Designing a minibinder against proteinase inhibitor I78

This site on proteinase inhibitor I78 posed a problem of mixed chemistry. Built mostly from loops, it set nonpolar side chains among charged groups and exposed backbone, so a binder had to cover greasy surface while leaving polar atoms with hydrogen-bond partners.

Target sequence: MATKEQWPELAGKTGAEAQAAVKADRPDVEVQVMDEGSPCTMDYRTDRVRIFVNTDGKVSGTPMCG

Starting binder, 91 residues: SSAAEEASLQALSRELLENYRLAMALKRAREAAGVPSREIRRERRLVRRVKRMARQVRAHPAYRRQSPMFKQTLRNYERALDRQLRELRAQ

Predicted structure:
Amino acid sequence: MATKEQWPELAGKTGAEAQAAVKADRPDVEVQVMDEGSPCTMDYRTDRVRIFVNTDGKVSGTPMCG
Amino acid sequence: SSAAEEASLQALSRELLENYRLAMALKRAREAAGVPSREIRRERRLVRRVKRMARQVRAHPAYRRQSPMFKQTLRNYERALDRQLRELRAQ
Repeated sequence: MATKEQWPELAGKTGAEAQAAVKADRPDVEVQVMDEGSPCTMDYRTDRVRIFVNTDGKVSGTPMCG
Repeated sequence: SSAAEEASLQALSRELLENYRLAMALKRAREAAGVPSREIRRERRLVRRVKRMARQVRAHPAYRRQSPMFKQTLRNYERALDRQLRELRAQ
């Protein structure tokens, strides 16, 4: 079974809902909720999921490992 | 070739991030208090420079091999920079 690395179903959820869902599926990863324009490193990590939220506090794009 | 291309893209991406952080810092300073015209011009020049760097990253030979998260992050920066430039033109 492939380990889940993407959460397309969370598009449009609140940041808090998305964080909870990712942690439920992958308790092993660090979850970072941030504004979609926030500066962030462009490295790749399999143990991190960044959740970008728009100005309405809703997930924009797809949360994924990286 | 592939390793050299990857290293080149990573170096460009680090430089992009450094300048993007500065552009965001100038934006926050402007939002917190009024700034003189010279600071508006300084911020505008930096935003245009960072936009050029983002285009260079997207055009880089190694770009297509980057993760979806890398590509989404670049799009987020481009959108934020476009919005910032529009705000500056309204000054």

The binder faced the site mainly with its first and third helices. Each step made replacements in the current lead, the best design so far, and these were carried forward only if they improved on it. However plausible, the structures and binding effects described here were all computed, not measured.

1. L74F+R83N changed two residues in the third helix: Leu74 grazed target Met42, and Arg83 had no lasting target contact. The predicted interaction suffered. Neither new side chain engaged the target, and binder Leu17 lost target Cys40, perhaps because the helices shifted.

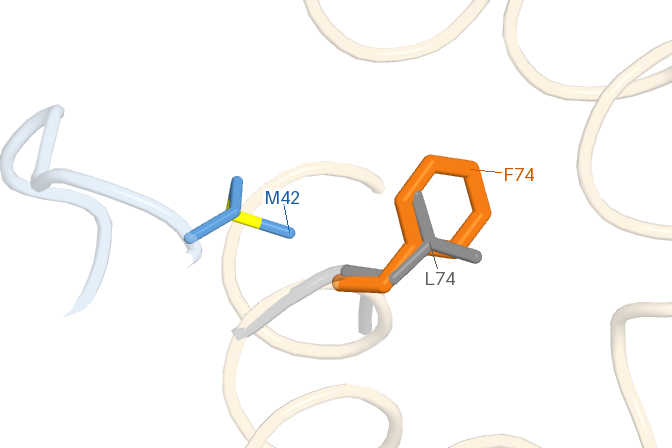
L74F near target Met42, with the old side chain gray, the new one orange and the target residue blue. Dashes in these pictures mark polar contacts in a single prediction; the description keeps to bonds found in a majority of the models.

2. L16F+P68A replaced Leu16, which brushed target Met42, and Pro68, which rested on target Met64. The variant was modelled as a far worse binder than the current lead. Ala68 kept its partner, but Phe16 found none, and binder Leu17 and Thr73 lost target Cys40 and Met42, respectively, suggesting a wider disturbance.

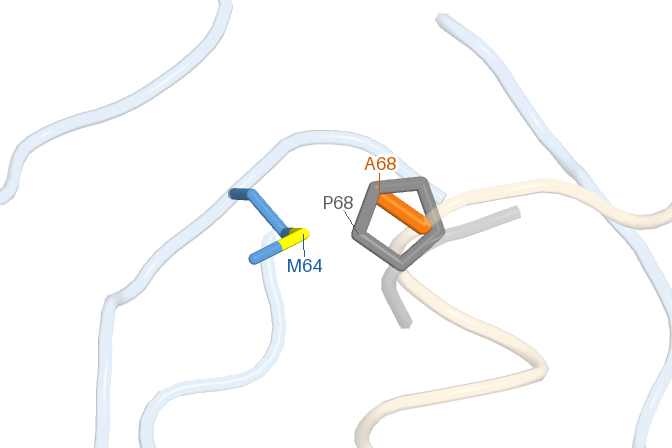
P68A beside target Met64.

3. L17F+R21F altered two residues lying against target Pro39, with Leu17 also touching target Cys40. The computed outcome was a large loss of binding. Both rings kept those contacts and Phe17 added target Thr41, while binder Pro68 left target Met64. The rings may have fitted poorly despite reaching further.

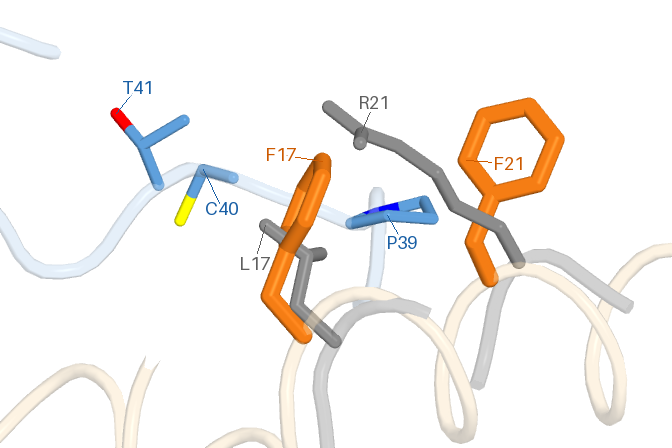
L17F+R21F with target Pro39, Cys40 and Thr41.

4. E5R+T73I replaced Glu5, which lay off the interface, and Thr73, which touched target Met42. The predicted interaction benefited, and both replacements were kept. Ile73 met target Cys40, Met42 and Phe52, and binder Met69 reached target Arg50. Exchanging a hydroxyl for hydrocarbon plausibly suited this nonpolar patch, although Arg5, which made no steady contact, was not tested separately.

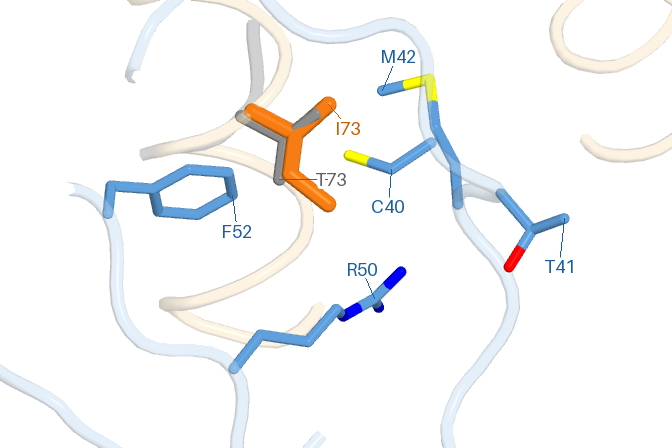
T73I among target Cys40, Met42 and Phe52.

5. Q10Y+S13N changed Gln10, which had no regular target partner, and Ser13, which skimmed target Met42. The variant was predicted to bind far worse than the current lead. Asn13 pressed against that methionine, Tyr10 stayed free, and binder Leu17 lost target Thr41. These small changes did not explain so large a drop.

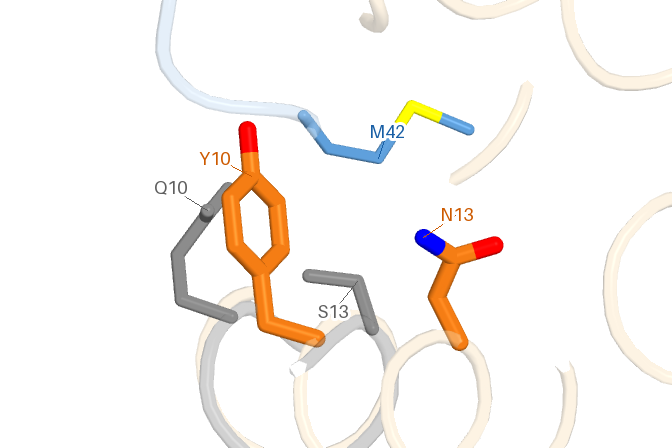
Q10Y+S13N with target Met42.

6. Y20L+I73V shortened two side chains. Tyr20 had covered target Gly37 and Pro39 and hydrogen-bonded to the glycine's backbone, while Ile73 occupied the nonpolar patch. The modelled result was a large loss of binding. Val73 kept the same partners, but Leu20 retained only the proline. The missing hydrogen bond and a looser fit may both have mattered.

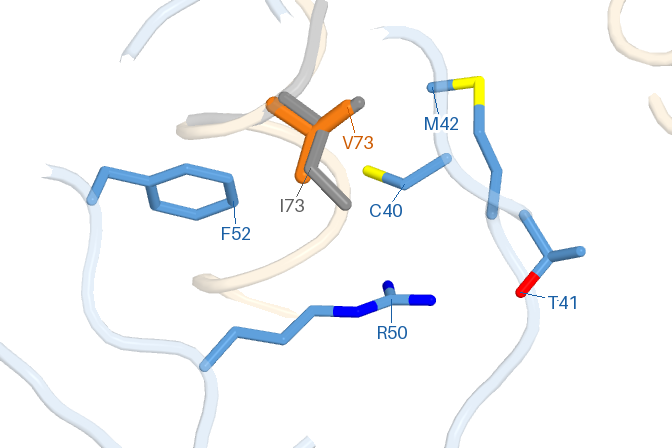
I73V among target Cys40, Met42 and Phe52.

7. R21F+M69S replaced Arg21, on target Pro39, and Met69, which spanned target Arg50, Phe52, Met64 and Gly66. The predicted interaction was essentially unaffected, so neither was kept. Phe21 stayed on the proline, Ser69 held only target Met64, and a salt bridge to target Glu36 passed from binder Arg79 to Arg83. The long reach of Met69 seemed dispensable.

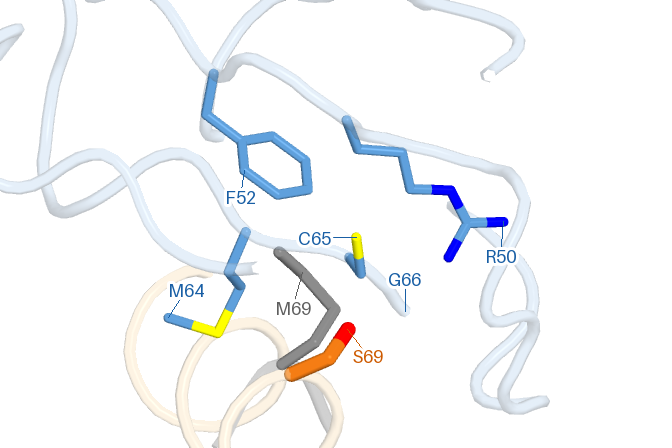
M69S with target Arg50, Phe52, Met64 and Gly66.

8. L17R+Y20L changed Leu17, which lay along target Pro39, Cys40 and Thr41, and Tyr20, the partner of target Gly37 and Pro39. The variant was a worse predicted binder than the current lead. Arg17 preserved the leucine's contacts, while Leu20 again gave up the glycine. The milder loss than in step 6 hinted that Val73 had carried its own cost.

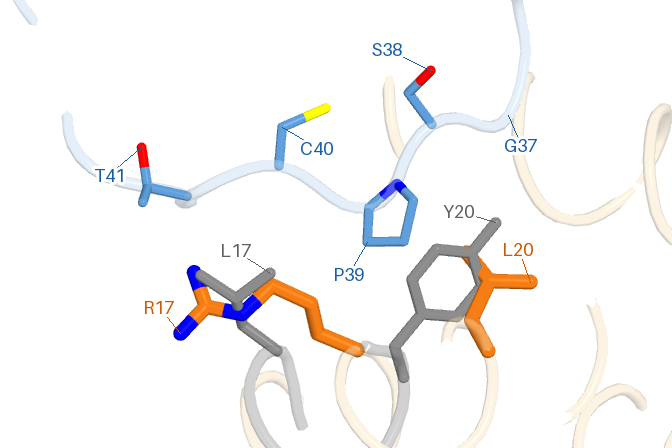
L17R+Y20L along the target loop from Gly37 to Thr41.

9. Q10I+I73F replaced the unengaged Gln10 and Ile73, which sat on target Cys40, Met42 and Phe52. The computed outcome was a large loss of binding. Ile10 found no partner. Phe73 added target Arg50, but binder Met69 lost target Arg50 and Phe52, and binder Ser67 left target Tyr44. The ring probably crowded its neighbours.

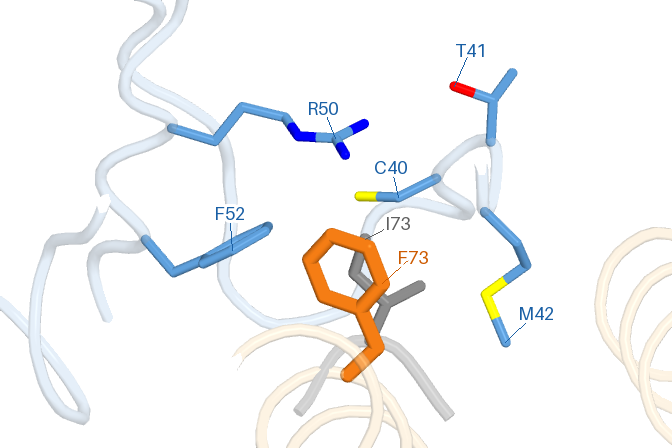
I73F among target Cys40, Met42, Arg50 and Phe52.

10. M24R+Q72V altered two marginal contacts: Met24 grazed target Gly37 and Pro39, and Gln72 grazed target Gly61. The modelled interaction was about the same, and the current lead stood. Val72 reached target Phe52, while Arg24 only brushed target Gly37. Either both effects were small or they cancelled.

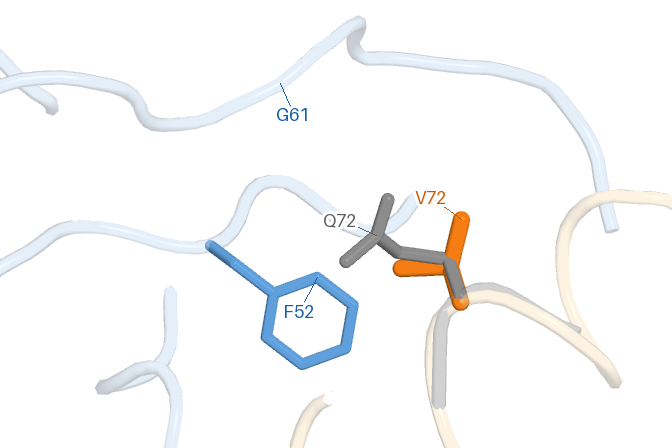
Q72V with target Phe52 and Gly61.

11. L17A+N76Y replaced Leu17, on target Pro39 through Thr41, and Asn76, which touched target Glu36 and hydrogen-bonded to its backbone. The variant was predicted to bind worse than the current lead. Tyr76 traded that bond for hydrogen bonds to target Ser60 and reached target Phe52. Ala17 scarcely met the loop, and binder Tyr77 lost target Pro39, losses that may have outweighed the gains.

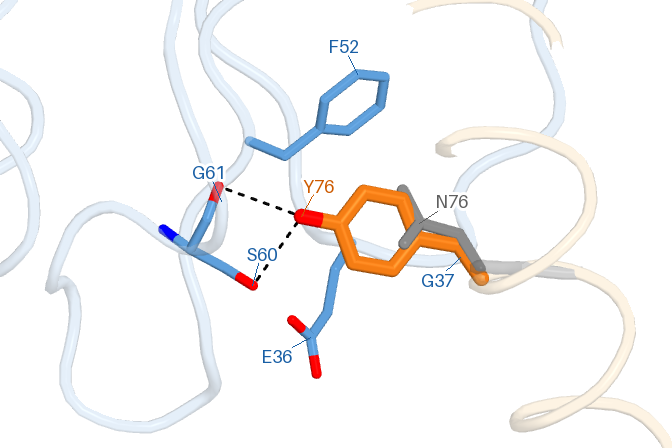
N76Y with target Glu36, Phe52 and Ser60.

12. I73T+Y77R changed Ile73, in the nonpolar patch, and Tyr77, which lay on target Pro39 and hydrogen-bonded to the backbone of target Cys40. The predicted result was a large loss of binding. Arg77 kept that bond but leaned on target Met42, now also the only partner of Thr73, and binder Asn76 lost its hydrogen bond. Poorer nonpolar coverage was a likely cause.

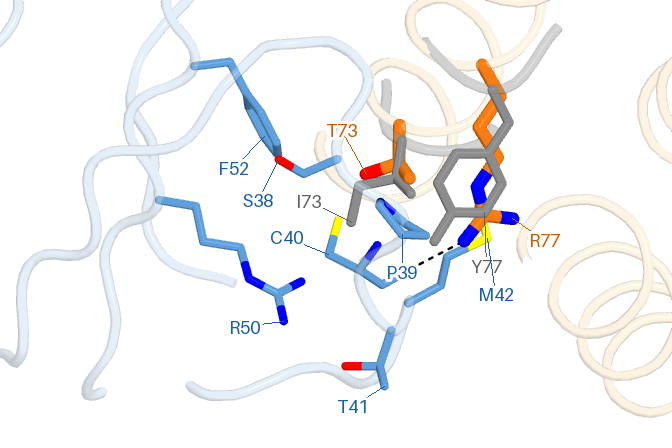
I73T+Y77R with target Pro39, Cys40, Met42 and Phe52.

13. M24F+M69V replaced Met24, at the fringe of target Gly37 and Pro39, and Met69, on target Arg50, Phe52, Met64 and Gly66. The computed interaction benefited, and both replacements were kept. Phe24 settled on target Ser38 and Pro39, and Val69 retained target Met64 and Gly66. Binder Gln72 gained target Phe52 and a hydrogen bond to the backbone of target Thr62, though that bond had also appeared in losing variants. Aromatic rings pack well against proline, which may have contributed.

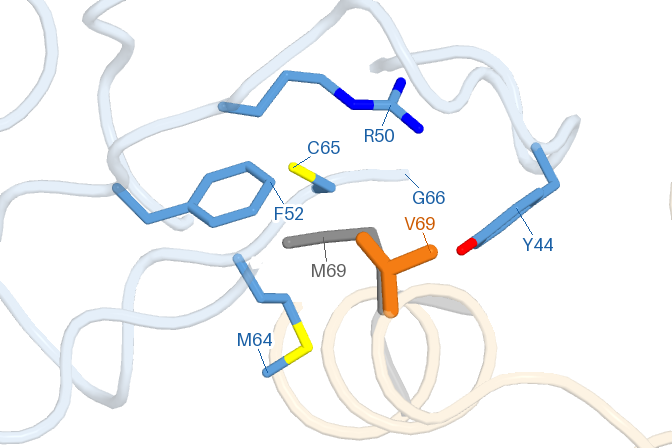
M69V with target Arg50, Phe52, Met64 and Gly66.

14. F24Q+I73Y changed Phe24, on target Ser38 and Pro39, and Ile73, in the nonpolar patch. The variant was modelled as a far worse binder than the current lead. Tyr73 hydrogen-bonded to target Arg50, but Gln24 made no lasting contact. The new bond apparently could not offset the lost packing, possible crowding of the patch, or both.

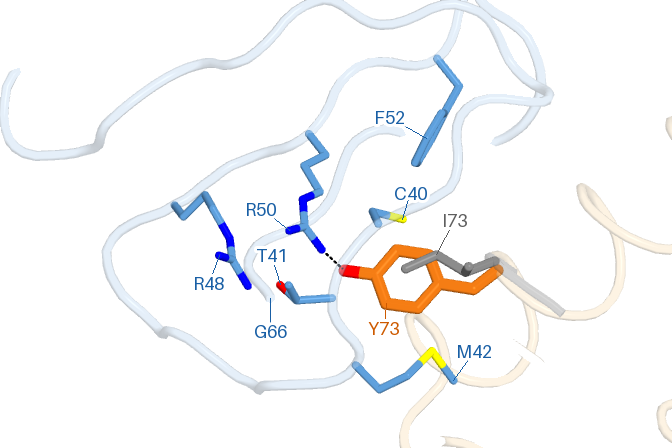
I73Y among target Cys40, Met42, Arg50 and Phe52.

15. Y20T+R21W replaced Tyr20, bonded to target Gly37, and Arg21, which shared target Pro39 with it. The computed outcome was a large loss of binding. Trp21 stayed on the proline, but Thr20 disengaged, and binder Leu17 and Phe24 lost target Thr41 and Ser38, respectively. Since step 7 had tolerated a ring at position 21, losing the tyrosine seemed the likelier cause.

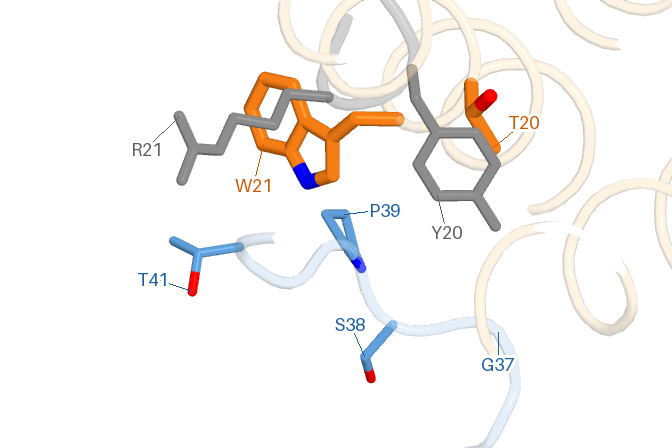
Y20T+R21W with target Gly37, Ser38, Pro39 and Thr41.

16. L16G+I73L changed Leu16, which skimmed target Met42, and Ile73, on target Cys40, Met42 and Phe52. The predicted interaction suffered. Leu73 missed the methionine, Gly16 had no steady partner, and binder Leu17, Ser67 and Gln72 lost some packing. Leucine's different branching may have fitted less well, and glycine may have loosened the first helix.

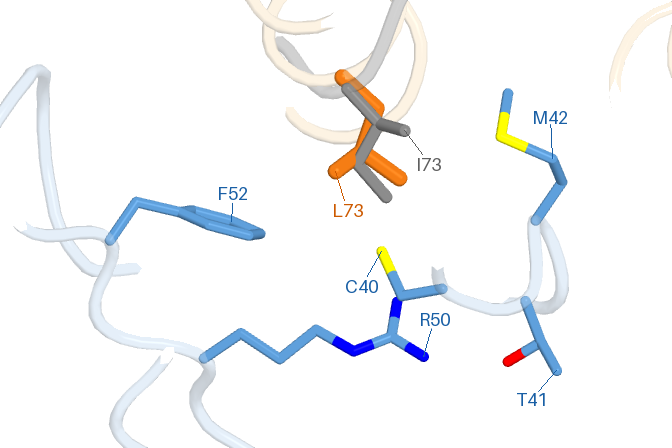
I73L among target Cys40, Met42 and Phe52.

The best design came from step 13 and carried E5R+M24F+M69V+T73I. It was predicted to bind far better than the starting design, and its interface was modelled with confidence.

Final sequence: SSAAREASLQALSRELLENYRLAFALKRAREAAGVPSREIRRERRLVRRVKRMARQVRAHPAYRRQSPVFKQILRNYERALDRQLRELRAQ

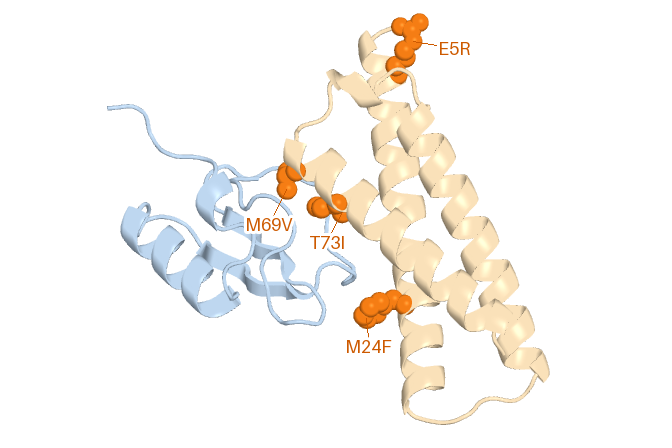
The final complex, with the target pale blue, the binder pale orange and the side chains changed by E5R+M24F+M69V+T73I as orange spheres.

Because replacements came in pairs, the preferences at single positions remained inferences. The predictions favored isoleucine at binder position 73, against target Cys40, Met42 and Phe52. Around target Pro39 they favored a medium aliphatic side chain at binder position 17, an aromatic ring at 24, and tyrosines at 20 and 77, which combined packing with hydrogen bonds to the target backbone. Valine sufficed at binder position 69, beside target Met64, while binder Asn76 and Arg79 supplied polar partners for target Glu36. The predictions argued against removing binder Tyr20, placing smaller, aromatic or differently branched residues at 73, and trading established nonpolar packing for new hydrogen bonds.